User: My target is a Cyanovirin-N domain-containing protein from Sordariales: MQLLTISRWVAAVPALATAVTAYGNFSHTCQDIELVKTDVRATCLDETAAILYTNELDLNLCVGLDQTTAQLKWELLGKFSLYCVNCALAWIPAPLLTCSCAPLAGGNANNATLNLDDGVGNSNGTLTCRTGQGFPVSKPKRST

The starting design is a 63-residue minibinder: MRPSPREVYDEIYDDLTEGERELFEEFLRGYESIGPTTPYERYDYELAEDYLYRMYRHVEARR

Co-folded model of the target and the binder:
Amino acid sequence: MQLLTISRWVAAVPALATAVTAYGNFSHTCQDIELVKTDVRATCLDETAAILYTNELDLNLCVGLDQTTAQLKWELLGKFSLYCVNCALAWIPAPLLTCSCAPLAGGNANNATLNLDDGVGNSNGTLTCRTGQGFPVSKPKRST
Amino acid sequence: MRPSPREVYDEIYDDLTEGERELFEEFLRGYESIGPTTPYERYDYELAEDYLYRMYRHVEARR
Repeated sequence: MQLLTISRWVAAVPALATAVTAYGNFSHTCQDIELVKTDVRATCLDETAAILYTNELDLNLCVGLDQTTAQLKWELLGKFSLYCVNCALAWIPAPLLTCSCAPLAGGNANNATLNLDDGVGNSNGTLTCRTGQGFPVSKPKRST
Repeated sequence: MRPSPREVYDEIYDDLTEGERELFEEFLRGYESIGPTTPYERYDYELAEDYLYRMYRHVEARR
């Protein structure tokens, strides 16, 4: 049971659910979100909302495939791209990673999805997940 | 032949922000806890090496 009180960390306050990890909701402060091979690329506001950082985070660091269900999942060093092809982002209503995936043991490919807002966050302009951070792909720009 | 992820971390530790250290330690915990689960052990090393290379370059660019 989690106590629903106001605190510095993400508690069950009206703004955000307390069950969400600290690595979430990047789409709230990032724009131009796209998938580049195995990286999510986005342009994200820093803590002051004055600077935009465009960076790429390799989702192989934190996304894998459940070998039983053939569904995408958050997994340390998950290496999802070993199992999945034809990946894309859909926007319903959050950035949804969608791929055609098959377990290592083989079998029919399955359409798998993962809501990236459940595990990708923005830390002062840098994309983050549990086991990784993004890296800049261009000069930072002033937010205007 | 290349330094381990922990050896690289020890080398760059003082140049990382507190937030970067926390994320890198989660990465190391994940890397060090994953044993061979598939024939893809080599890919775990390659993924880690690429991430370490990117981090190292990121730190160097800030100096």

How does it sit on the target?

Expert: The structures and outcomes here all come from computation, with nothing measured in an assay. The binder's third helix makes most of the contact. Tyr40 and Tyr43 rest against target Leu82, and Asp44 forms a salt bridge with target Lys79. Further along, Leu47 and Tyr51 meet target Leu61, while Tyr51, Arg54, Met55 and His58 gather around target Phe135. The second helix reaches target Leu77 and Arg130.

User: Take arginine in place of Tyr40, which touches target Leu82, Tyr83 and Leu104, and tryptophan in place of Tyr51, which hydrogen-bonds to the backbone of target Gln133. Would this variant be preferred over the start?

Expert: No, the start is predicted to bind far better. The variant has no reliable pose. Tryptophan is bulkier and lacks tyrosine's hydroxyl, but either edit could be responsible.

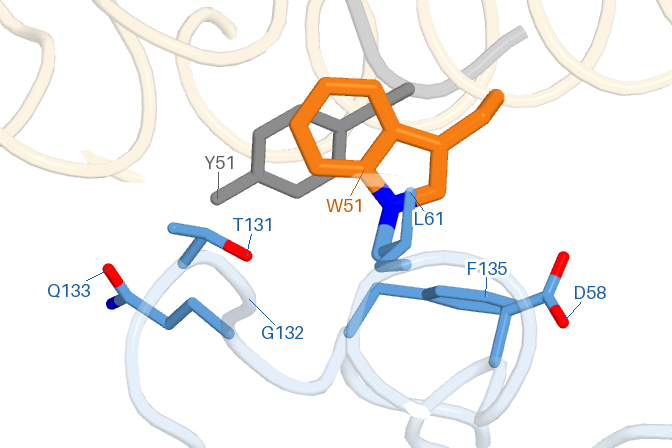
Tryptophan in place of Tyr51 near target Leu61, Gln133 and Phe135, with the old side chain gray, the new orange and target residues blue. Throughout, dashed lines are the polar contacts of just the one model drawn; the text counts only contacts that most of the models share.

User: Met55 lies against target Gln133 and Phe135. Does arginine in its place undermine what the start does well?

Expert: No, it improves predicted binding and becomes the current lead. Arg55 keeps the Phe135 contact and hydrogen-bonds to Gln133. The pose also shifts, with binder Glu22 replacing Glu26 as the partner of target Arg130, so the new bond may be only part of the reason.

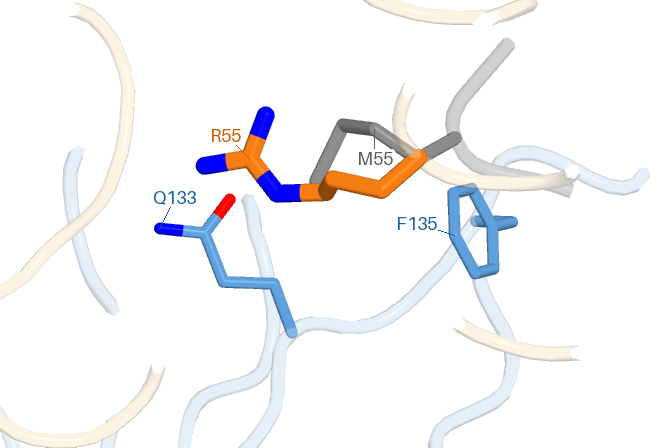
Arginine in place of Met55, beside target Gln133 and Phe135.

User: How would you describe the impact of leucine in place of Tyr43, which touches target Lys79 and Leu82, with valine in place of Ala48, which touches target Leu77?

Expert: Negative, by the prediction. Leu43 keeps Leu82 but loses Lys79, and Val48 still meets Leu77. Either the lost ring or crowding by valine could explain it.

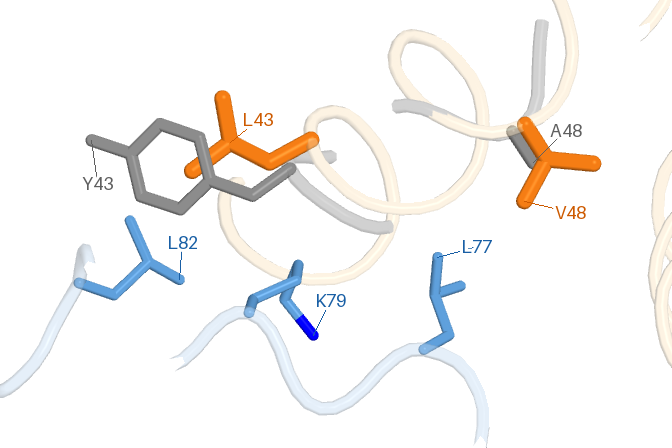
Leucine in place of Tyr43 and valine in place of Ala48, near target Leu77, Lys79 and Leu82.

User: Asp44 pairs with target Lys79. Is glutamate in its place enhancing, neutral or detrimental for affinity?

Expert: Enhancing, as modelled, so Glu44 joins Arg55 in the current lead. It keeps the salt bridge and also lies against Lys79, probably thanks to its extra methylene.

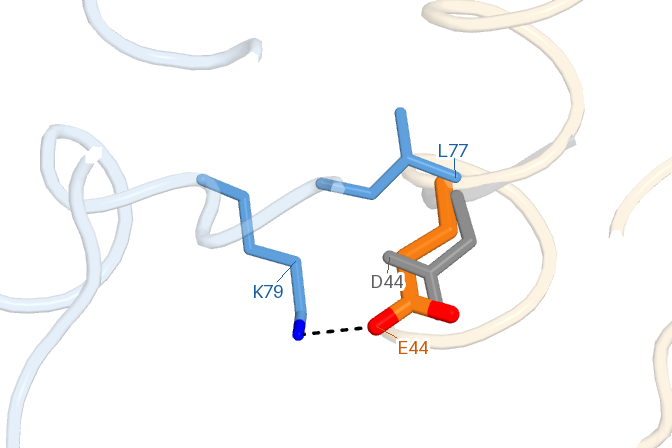
Glutamate in place of Asp44, near target Leu77 and Lys79.

User: Consider leucine in place of Glu44, the partner of target Lys79, and histidine in place of Arg54, which touches target Phe135. Would that be preferred?

Expert: No, the current lead is expected to bind far better. No dependable pose emerges. Leucine cannot form the salt bridge, though losing Arg54 may matter too.

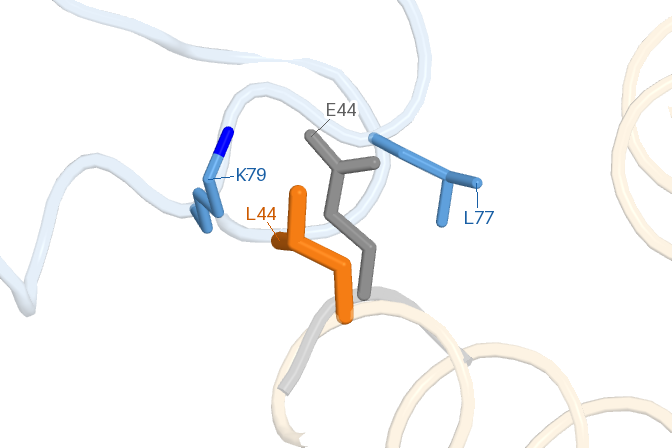
Leucine in place of Glu44, laid onto the earlier pose near target Leu77 and Lys79.

User: Leu47 nestles against target Asn60, Leu61 and Leu77. Does lysine in its place undermine the current lead?

Expert: Yes, predicted binding falls sharply, and the binder's placement becomes uncertain. Burying a charge against two leucines is probably costly.

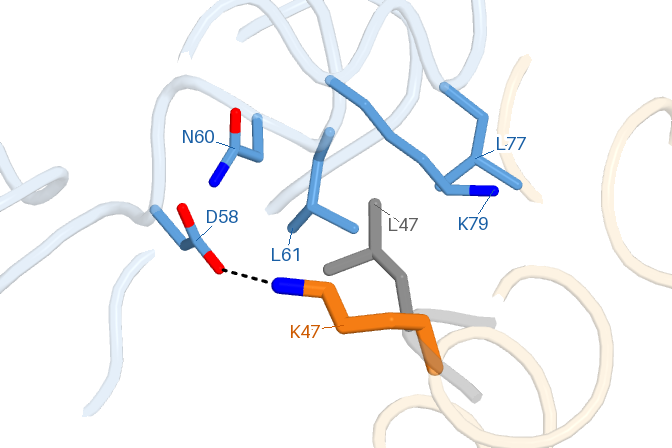
Lysine in place of Leu47, near target Asn60, Leu61 and Leu77.

User: What is the impact of isoleucine in place of Glu44, which pairs with target Lys79, plus methionine in place of Arg55, which meets target Gln133 and Phe135?

Expert: Strongly negative in the prediction, with no trustworthy pose. The variant removes a salt bridge and reverses an earlier gain, and both may contribute.

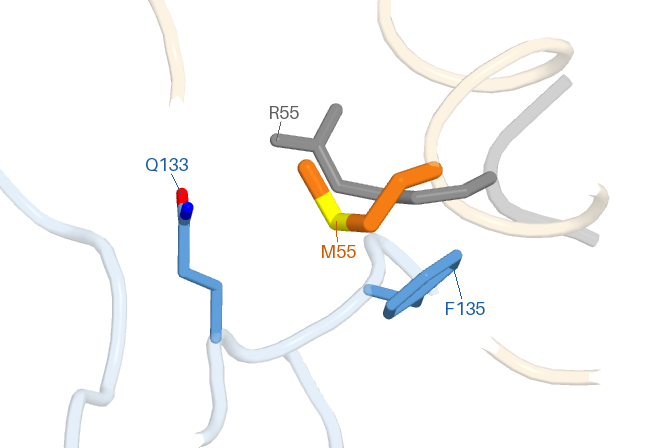
Methionine in place of Arg55, beside target Gln133 and Phe135.

User: Leu23 touches target Leu76, Leu77 and Thr131, while Tyr40 touches target Lys79, Leu82, Tyr83 and Leu104. How would you classify methionine in place of Leu23 with aspartate in place of Tyr40?

Expert: Enhancing for computed affinity, and both edits enter the current lead. Met23 keeps the same neighbours. Asp40 gives up Leu82 and Leu104 but forms a salt bridge with Lys79 and a hydrogen bond with Tyr83. Those bonds are a plausible reason, although neither edit is tested alone.

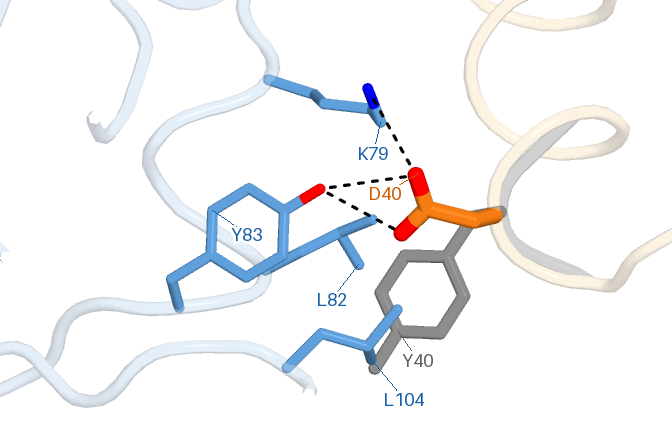
Aspartate in place of Tyr40, near target Lys79, Leu82, Tyr83 and Leu104.

User: Thr17, in a binder loop, only grazes target Tyr23, Arg130 and Gln133. Would isoleucine in its place be preferred?

Expert: No, predicted binding is about the same, so Thr17 stays. Ile17 rests against Gln133, apparently too peripheral a contact to matter.

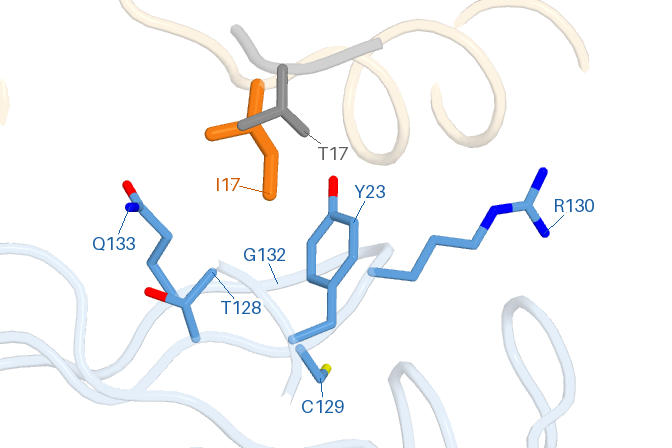
Isoleucine in place of Thr17, near target Tyr23, Arg130 and Gln133.

User: Does phenylalanine in place of Leu47, against target Asn60, Leu61 and Leu77, undermine the current lead?

Expert: Yes, modelled binding is far worse. The ring keeps those neighbours and reaches target Asp58. Despite some new contacts elsewhere, binder Asp40 loses its bond to target Tyr83, and binder Ala48 leaves target Leu77. The extra bulk may disturb the helix's seating.

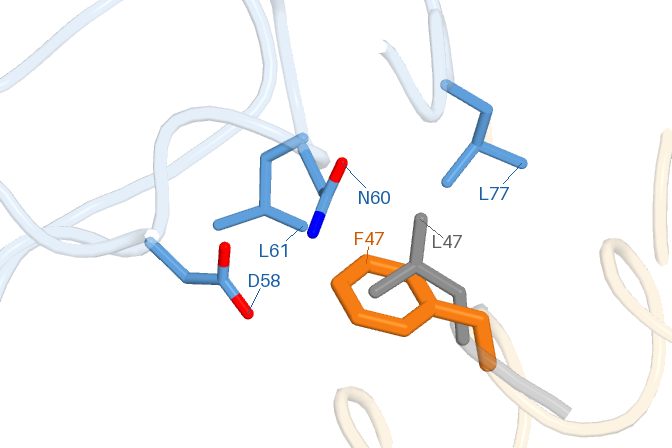
Phenylalanine in place of Leu47, near target Asp58, Asn60, Leu61 and Leu77.

User: Glu44 lies along target Lys79 and pairs with its charge. What impact does aspartate in its place have?

Expert: A negative one, as computed. The salt bridge survives, but neither Asp44 nor Asp40 now nestles against the lysine. Again, the longer acid seems to fit better.

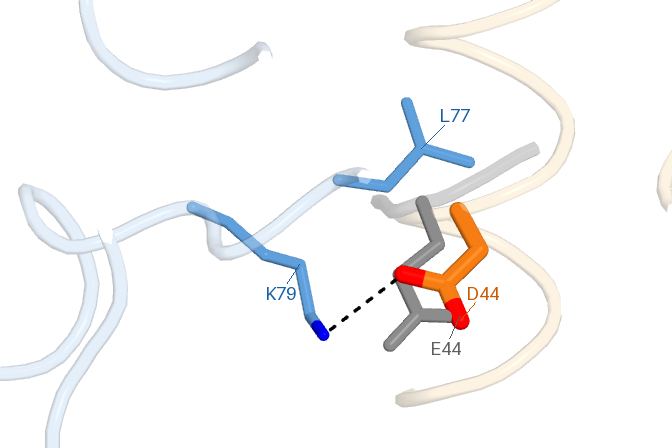
Aspartate in place of Glu44, near target Leu77 and Lys79.

User: His58 rests on target Phe135 and Pro136. Classify arginine in its place: enhancing, neutral or detrimental?

Expert: Neutral for predicted affinity, so His58 stays. Arginine touches the same pair, suggesting that either side chain can cover this edge.

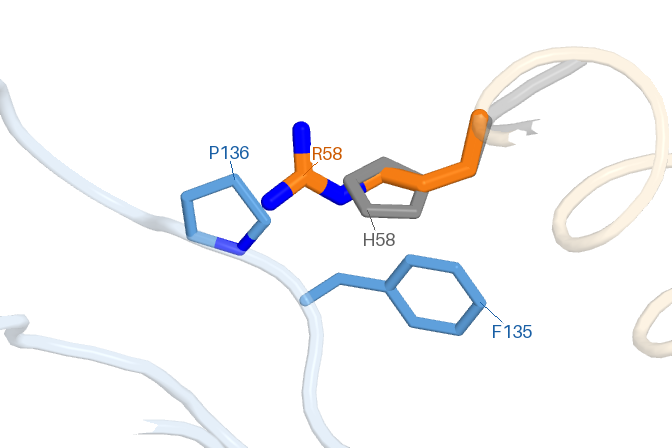
Arginine in place of His58, beside target Phe135 and Pro136.

User: Take arginine in place of Glu44, the partner of target Lys79, and leucine in place of Arg55, now touching only target Phe135. Would this be preferred?

Expert: No, the current lead is predicted to bind better. Arg44 meets target Leu77 instead of Lys79, and Leu55 keeps Phe135. New backbone hydrogen bonds elsewhere do not make up the difference. Reversing the charge beside the lysine is a likely cost, but the edits cannot be separated.

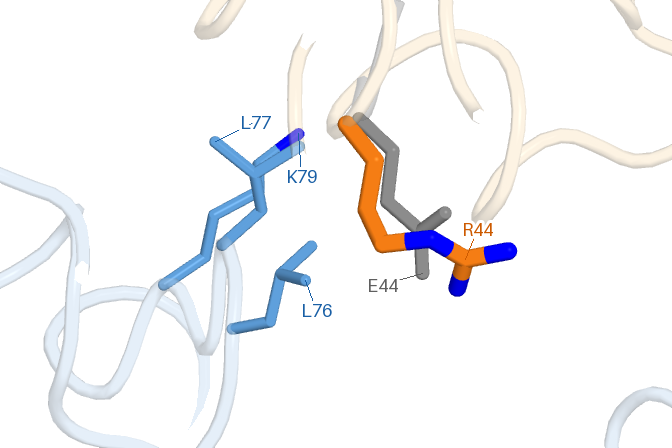
Arginine in place of Glu44 near target Leu76, Leu77 and Lys79, with the old binder laid onto the new pose.

User: Tyr51 touches target Leu61, Gly132 and Phe135 and bonds to the target's Gln133 backbone. Does methionine in its place undermine binding?

Expert: Yes, severely in the prediction, which settles on no clear pose. A flexible hydrophobic chain apparently cannot replace the ring and its hydroxyl.

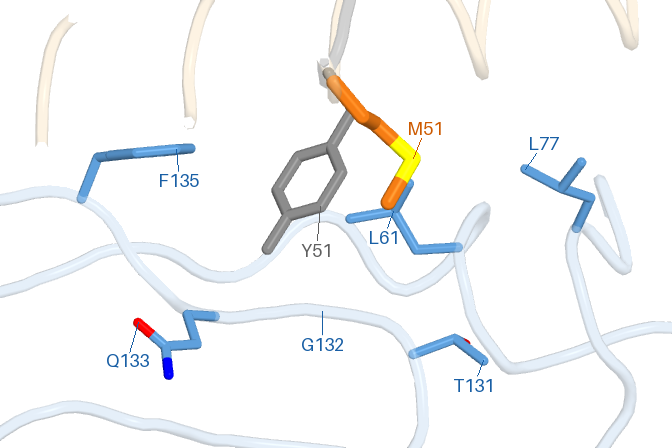
Methionine in place of Tyr51, laid onto the earlier pose near target Leu61, Gln133 and Phe135.

User: Starting from those same contacts, how would you describe the impact of serine in place of Tyr51?

Expert: Strongly negative, as modelled. Ser51 touches only target Leu61. It has a hydroxyl but is probably too short to reach the target backbone.

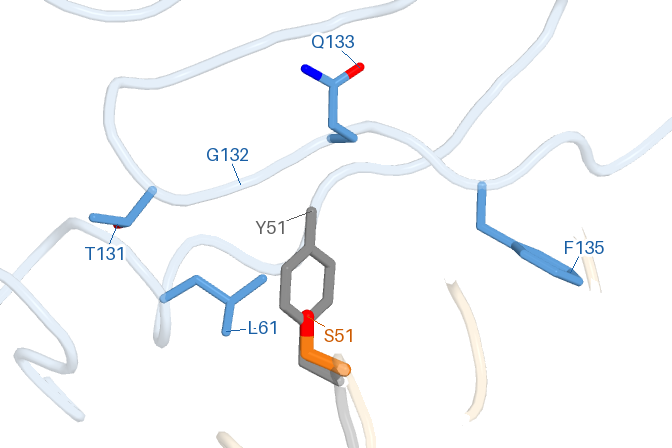
Serine in place of Tyr51, near target Leu61, Gln133 and Phe135.

User: Arg54 leans on target Phe135. How would you classify phenylalanine in its place?

Expert: Highly detrimental to predicted affinity, leaving no credible pose. Arginine's contact with Phe135 does not explain so large a loss.

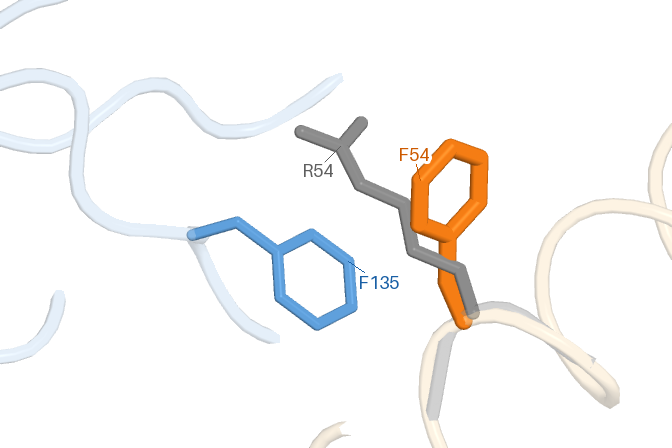
Phenylalanine in place of Arg54, laid onto the earlier pose beside target Phe135.

User: Which design comes out best, and what does this target want?

Expert: The best carries Met23, Asp40, Glu44 and Arg55, and is predicted to bind far better than the start: MRPSPREVYDEIYDDLTEGEREMFEEFLRGYESIGPTTPDERYEYELAEDYLYRRYRHVEARR

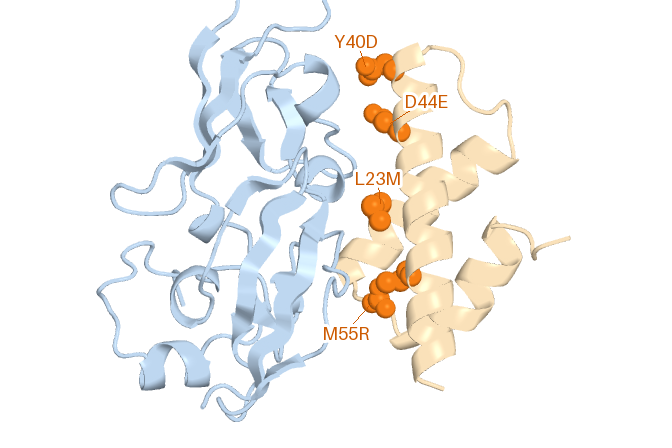
The final complex, with the target pale blue, the binder pale orange and side chains that differ from the start as orange spheres.

The predictions favor a helix with a closely fitted hydrophobic centre: leucine at binder position 47 against target Leu61 and Leu77, and tyrosine at 51, spanning target Leu61 and Phe135 while bonding to the Gln133 backbone. At one end they favor acids around target Lys79, namely glutamate at 44 and aspartate at 40, the latter supported only together with Met23. At the other end they favor arginines at 54 and 55 against target Phe135, with histidine or arginine at 58.

They disfavor lysine or phenylalanine at 47, replacing Tyr51 or Arg54, shortening or removing the acid at 44, and pairing Leu43 with Val48. Added hydrophobic bulk brings no predicted gain by itself, and size and charge appear to need matching to each patch of the target.